Student: The site I'm looking at features a methionine on a helix of the target, a DUF3515 family protein from Tetrasphaera. The binder is a nanobody, numbered sequentially rather than by an antibody scheme.

Target: MASPLTACGNGSVGLAVPSHAGAAACARMPWPTALGELTARSTDPADPAVAAWGDPAVIARCGLTPPGPTTDPCITVDGTDWIIRELSDGAAFTTFGTDPAVEVLIPRAYAPEPMLLTDFDAAVATLPTTGRRCVGKSAG

Starting nanobody: EVQLVESGGGLVQAGESLRLSCAASGSLSNAALAGWYRQPPGKQREGVAAIINFDPIFYAESVKGRFAISKANAKNTVYLQMNSLRPEDTAVYYCKVSINRKQYWGQGTQVTVSS

Modelled complex:
Amino acid sequence: MASPLTACGNGSVGLAVPSHAGAAACARMPWPTALGELTARSTDPADPAVAAWGDPAVIARCGLTPPGPTTDPCITVDGTDWIIRELSDGAAFTTFGTDPAVEVLIPRAYAPEPMLLTDFDAAVATLPTTGRRCVGKSAG
Amino acid sequence: EVQLVESGGGLVQAGESLRLSCAASGSLSNAALAGWYRQPPGKQREGVAAIINFDPIFYAESVKGRFAISKANAKNTVYLQMNSLRPEDTAVYYCKVSINRKQYWGQGTQVTVSS
């Protein structure tokens, strides 16, 4: 009963599992074991399609619906296009051109946030591609 | 197989400038990311600035407006211009590049800013 009032901000990272996390491509995501200097953390719920590192947490999730056309900025890191969405406390980076999509949430404490995206090269390389690329890189 | 060598570090007083260079043993034209990290004394390594091919340059909040990163592909070199230096900028500065999905790091160069 004594609850999880102290349920752990320090041990587990709460997150939502994406709707398509059950896709075969998400079942064996080779998430990095460490993200730069940041160490892996458990997630709640635990699922192979999701992973987290550090405090504040970087959160990666596989199984998102591929983004459609957008005016949000797009950057290319190691051959992977990422749509950037600004958040109040960081940025969300969602793959464009993979199906399912992967989203990485990076707290502003780790700016410049895109420097961590190179650690996801192996994971993203396992995803099926749609053949689409961002055009113009800064605004599709 | 790509080697990176940083240079340009040293001891300076607060308010002064330094320019760091990172010379690569191979072409940087296909580098997907080139950037700088630093490790302050007793702290974890932290990102400073990054150039991502054809995209906006990104900076850590603490250095915006004071530092400028650039890449000269003809010279296979990444630069970090550091202006208005502060004692808290004291750190070993490391160059990082990503080429063909492989990450390469330099050995680091010491920057010490005295008050």

Tutor: That is the target's Met115, which meets the binder's Leu33, Tyr37 and Ala50. Every structure and effect on binding here is a computer prediction, not a measurement. Each mutant is compared with the baseline, the best design so far.

Student: What about changing the binder's Pro56 to Ala and Ser98 to Gly?

Tutor: Pro56 in CDR2 grazes the target's Ile75, and Ser98 in CDR3 hydrogen-bonds to its Asp78. The calculation disfavors this mutant. Ala56 still only grazes Ile75, while Gly98 has no steady contact, so losing the serine side chain may contribute.

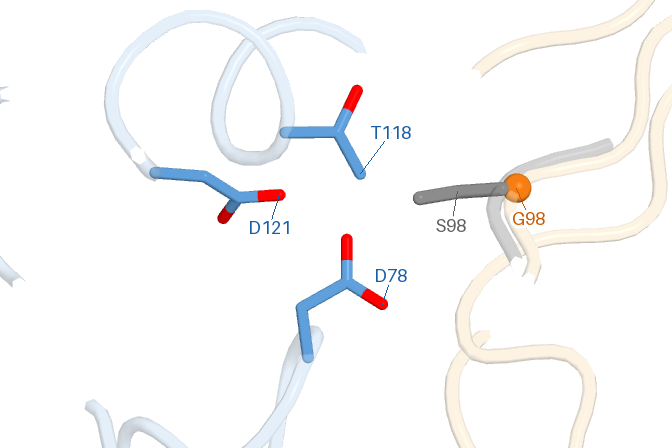
Ser98 to Gly near the target's Asp78, Thr118 and Asp121, with old side chains gray, new ones orange and target residues blue. Only one of the repeated predictions is pictured each time, with dashes for its possible hydrogen bonds; the text goes by what most predictions agree on, which may be fewer bonds.

Student: And Ala34 to Val with Pro56 to Asp?

Tutor: Ala34 in CDR1 has no steady target contact, and Pro56 brushes the target's Ile75. The pair is favored and becomes the baseline. Asp56 rests against Ile75, and the binder's Lys96 gains a salt bridge to the target's Asp119, though the binder's Asp55 loses its contacts. Val34 makes no steady contact but could act indirectly.

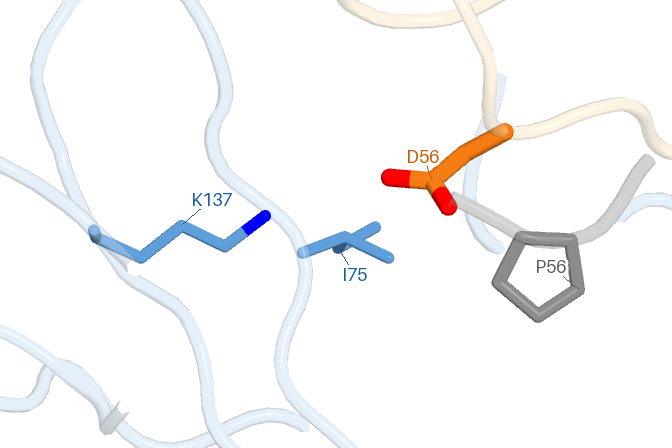
Pro56 to Asp beside the target's Ile75 and Lys137.

Student: How about Arg101 to Gly and Gln103 to His, in CDR3?

Tutor: Arg101 lies against the target's Asp121 and Ala125, and Gln103 hydrogen-bonds to its Thr118. This combination is disfavored. His103 touches Thr118 and bonds to the target's Asp119, but Gly101 keeps only a backbone bond to its Asp78. Uncovering the helix probably costs something.

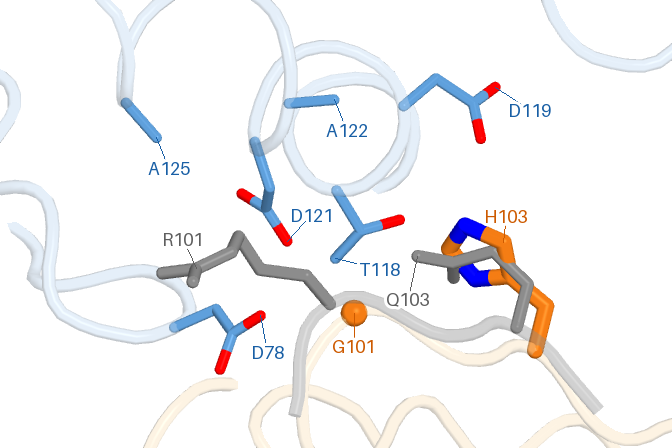
Arg101 to Gly and Gln103 to His near the target's Asp78, Thr118, Asp119 and Asp121.

Student: Suppose it's Arg101 to Asn and Gln103 to Leu?

Tutor: These replace the same contacts, with the target's Asp121, Ala125 and Thr118. The calculation strongly disfavors them and finds no reliable binding arrangement. Leucine's side chain cannot hydrogen-bond and asparagine has less reach than arginine, so both might contribute.

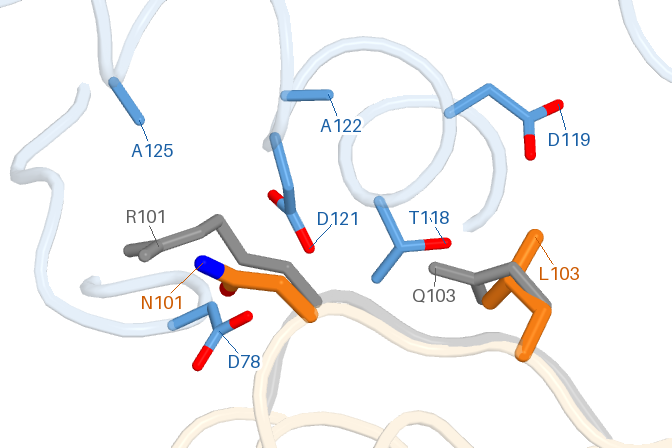
Arg101 to Asn and Gln103 to Leu, overlaid on the baseline pose near the target's Thr118 and Asp121.

Student: What happens with Ile52 to Thr and Asn100 to Ser?

Tutor: Ile52 in CDR2 sits against the target's Pro114, while Asn100 in CDR3 skims its Asp78. The mutant is heavily disfavored. Neither new residue holds a steady contact, and the binder's Lys96 loses its salt bridge. Threonine may be too small and polar to stand in for isoleucine.

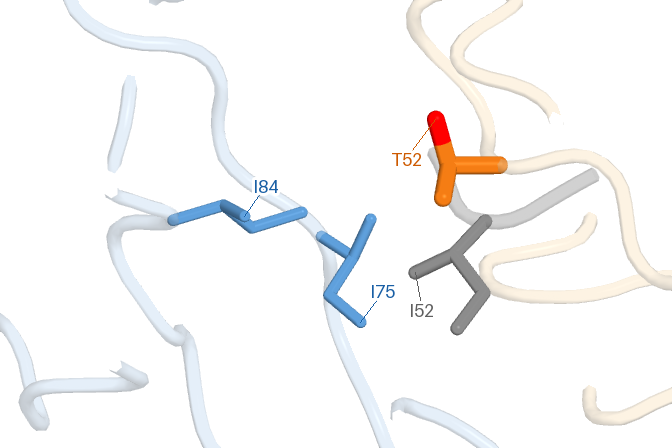
Ile52 to Thr near the target's Ile75 and Ile84, with the old binder overlaid on the new pose.

Student: And Asp56 to Tyr with Ser98 to Asn?

Tutor: Asp56 touches the target's Ile75, and Ser98 now leans on its Thr118. The calculation goes against this pair. Tyr56 adds a hydrogen bond to the backbone of the target's Cys74. Asn98 bonds to Thr118, but the binder's Gln103 loses its bonds there, suggesting that the two compete.

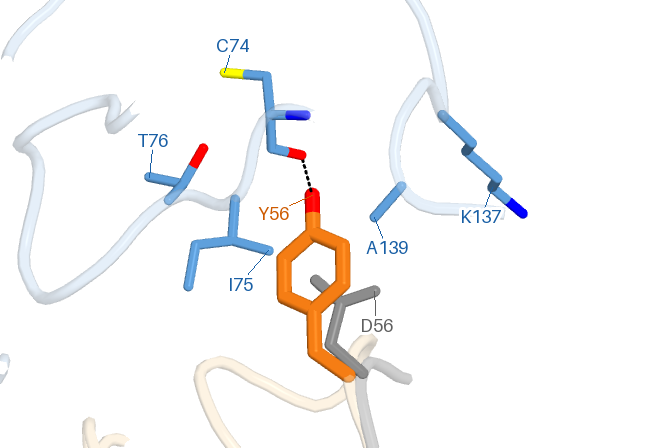
Asp56 to Tyr near the target's Cys74, Ile75 and Lys137.

Student: What of Asn53 to Asp and Gln103 to Asn?

Tutor: Asn53 in CDR2 just reaches the target's Thr76, and Gln103 bonds to its Thr118. This mutant is favored, so both substitutions carry forward. Asp53 settles against Thr76, and Asn103 bonds to the target's Asp119, which loses its salt bridge with the binder's Lys96. Either new contact could help, though His103 also reached Asp119 in a disfavored mutant.

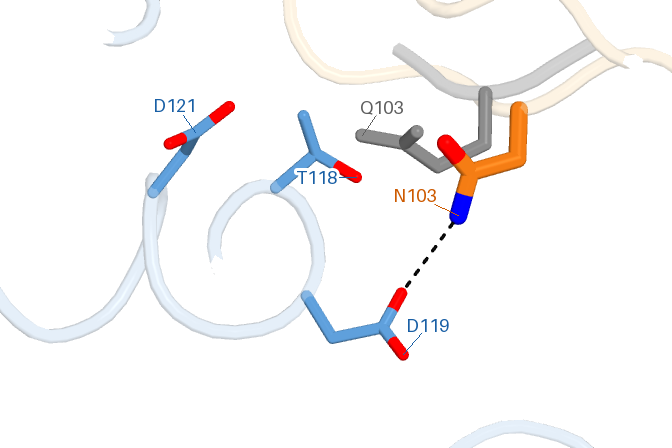
Gln103 to Asn beside the target's Thr118, Asp119 and Asp121.

Student: How do Tyr59 to Ile and Arg101 to Asn fare?

Tutor: Tyr59 in CDR2 grazes the target's Pro112, and Arg101 covers its Asp121 and Ala125. Together the substitutions are disfavored. Ile59 still grazes Pro112. Asn101 touches Asp121 and makes a backbone bond to the target's Asp78, but misses Ala125, again hinting that reach matters.

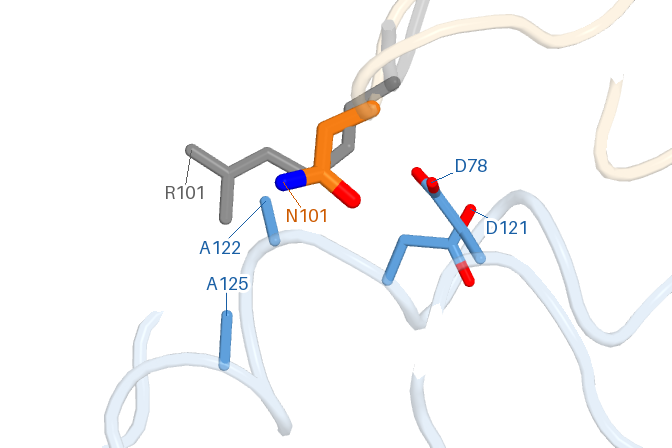
Arg101 to Asn near the target's Asp78, Asp121 and Ala125.

Student: And Ala50 to Asp with Ile52 to Tyr, in CDR2?

Tutor: Ala50 contacts the target's Met115, and Ile52 its Pro114. The calculation is strongly against this mutant, and no dependable pose emerges. Burying a charge against methionine is usually costly, and tyrosine may crowd the proline.

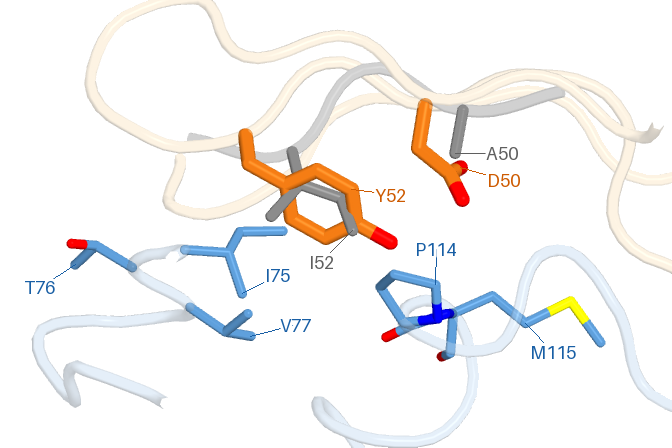
Ala50 to Asp and Ile52 to Tyr near the target's Pro114 and Met115.

Student: What about Asp53 to Gly and Ser98 to Ala?

Tutor: Asp53 rests on the target's Thr76, and Ser98 on its Thr118. The calculation is essentially indifferent, so the baseline stays. Gly53 only brushes Thr76, while Ala98 keeps the Thr118 contact and the binder's Asn103 gains a bond there. Neither the acid nor the hydroxyl seems essential.

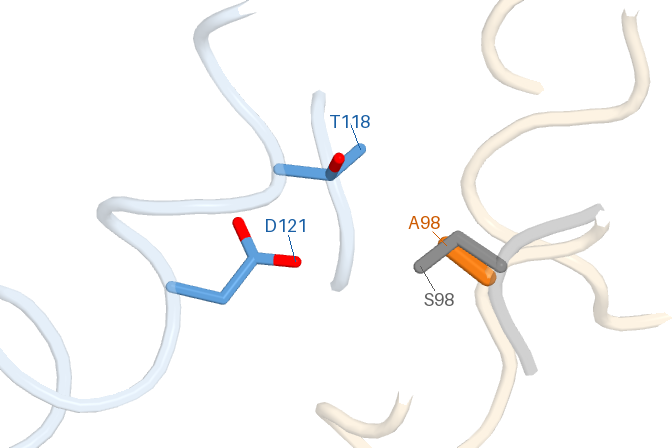
Ser98 to Ala beside the target's Thr118 and Asp121.

Student: Suppose we take Ala32 to Asp and Ala50 to Ile?

Tutor: Ala32 in CDR1 touches the target's Asp78, and Ala50 its Met115. This pair is sharply disfavored, with no trustworthy pose. Asp32 would face a like charge, and Ile50 may overfill the space beside the methionine. Both tested replacements for Ala50 are larger, though neither comes alone.

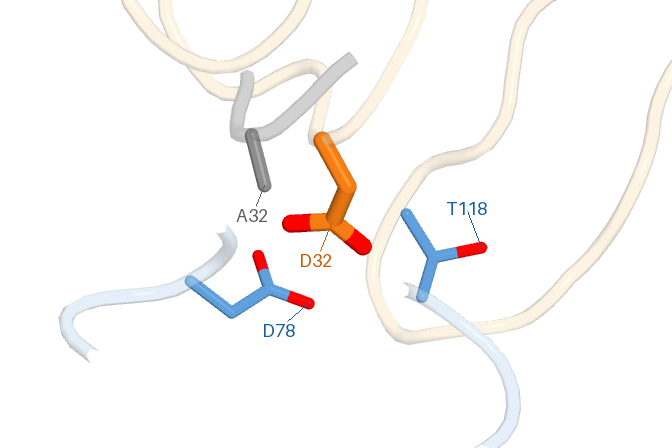
Ala32 to Asp near the target's Asp78 and Thr118.

Student: And Lys96 to Arg with Arg101 to Glu?

Tutor: Lys96 in CDR3 now only skims the target's Met115, Thr118 and Asp119, while Arg101 lies over its Asp121 and Ala125. The calculation disfavors this by a wide margin. Arg96 gains hydrogen bonds to Thr118 and the Met115 backbone, but Glu101 puts negative charge near Asp121. Repulsion plausibly outweighs those bonds.

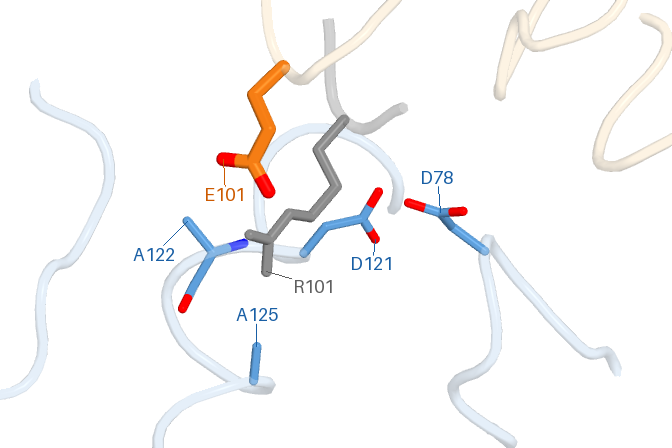
Arg101 to Glu near the target's Asp78, Asp121 and Ala125.

Student: What about Leu33 to Ile and Tyr59 to Phe?

Tutor: Leu33 in CDR1 nestles against the target's Met115 and Thr118, and Tyr59 grazes its Pro112. The mutant is strongly disfavored. Both new residues keep those contacts, which leaves the size of the drop unexplained. The binder's Ala60, Ser98 and Asn103 lose contacts, so the fit may shift subtly.

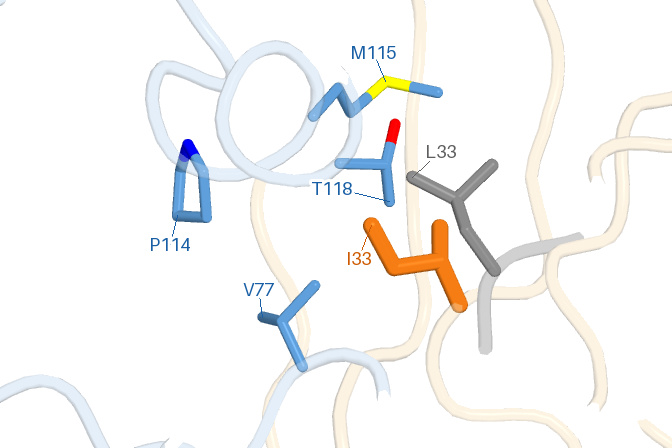
Leu33 to Ile beside the target's Pro114, Met115 and Thr118.

Student: And Ser29 to Ala with Arg101 to Phe?

Tutor: Ser29 in CDR1 has no steady contact, and Arg101 meets the target's Asp121 and Ala125. The calculation favors this mutant, making it the baseline. Phe101 keeps both contacts and also lies against the target's Asp78 and Ala122. Broad coverage seems to count for more than positive charge here, although Ala29, still without steady contact, may contribute.

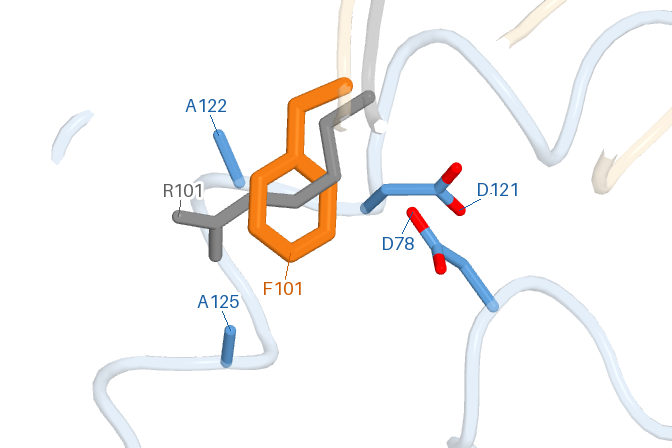
Arg101 to Phe among the target's Asp78, Asp121, Ala122 and Ala125.

Student: How about Phe58 to Gly and Phe101 to Tyr?

Tutor: Phe58 in CDR2 bridges the target's Ile75 and Pro114, and Phe101 spans its Asp78, Asp121, Ala122 and Ala125. The pair is heavily disfavored. Gly58 loses both nonpolar partners, and Tyr101 leaves the two alanines, perhaps because its hydroxyl fits poorly. Either loss could matter.

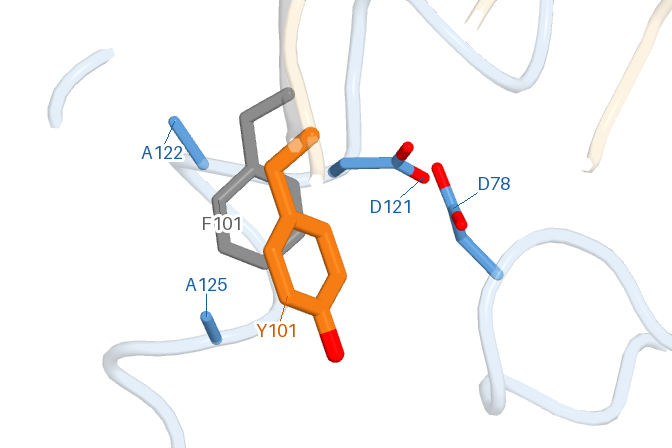
Phe101 to Tyr near the target's Asp78, Asp121, Ala122 and Ala125.

Student: And Ala32 to Val with Phe58 to Tyr?

Tutor: Ala32 touches the target's Asp78, and Phe58 its Ile75 and Pro114. These substitutions are disfavored. Both keep their contacts, and Val32 also reaches the target's Val77, so the contacts offer no clear explanation.

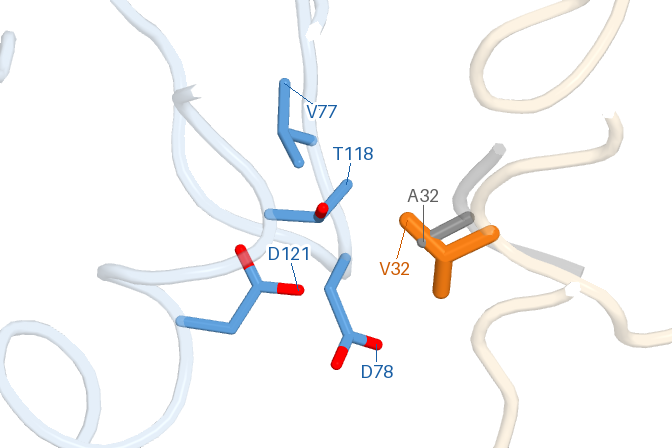
Ala32 to Val near the target's Val77 and Asp78.

Student: Which design is best overall?

Tutor: The one carrying Ser29 to Ala, Ala34 to Val, Asn53 to Asp, Pro56 to Asp, Arg101 to Phe and Gln103 to Asn. The calculation favors it greatly over the start and is confident in its interface, where Asp56 also forms a salt bridge with the target's Lys137.

Final nanobody: EVQLVESGGGLVQAGESLRLSCAASGSLANAALVGWYRQPPGKQREGVAAIIDFDDIFYAESVKGRFAISKANAKNTVYLQMNSLRPEDTAVYYCKVSINFKNYWGQGTQVTVSS

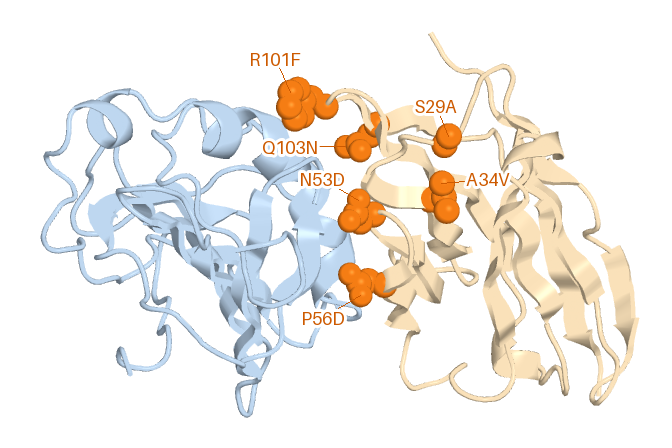
The whole final complex, with the target pale blue, the binder pale orange and changed side chains as orange spheres.

Student: So what does this target want from a binder?

Tutor: The predictions favor a snug nonpolar core, with the binder's Leu33, Tyr37 and small Ala50 around the target's Met115, and its Ile52 and Phe58 over the target's Pro114 and Ile75. They favor a broad nonpolar ring at binder position 101, covering the target's Asp121, Ala122 and Ala125, with alanine at 32 and serine or alanine at 98. At the edges, they favor the binder's Asp56 near the target's Lys137, and its Asn103 bonding to the target's Asp119.

They argue against acids facing the target's Asp78, Asp121 or Met115, extra bulk at binder position 50, and trimming 52, 58 or 101. Even conservative swaps in the core deserve caution. Since the substitutions all come in pairs, each single-position preference remains an inference.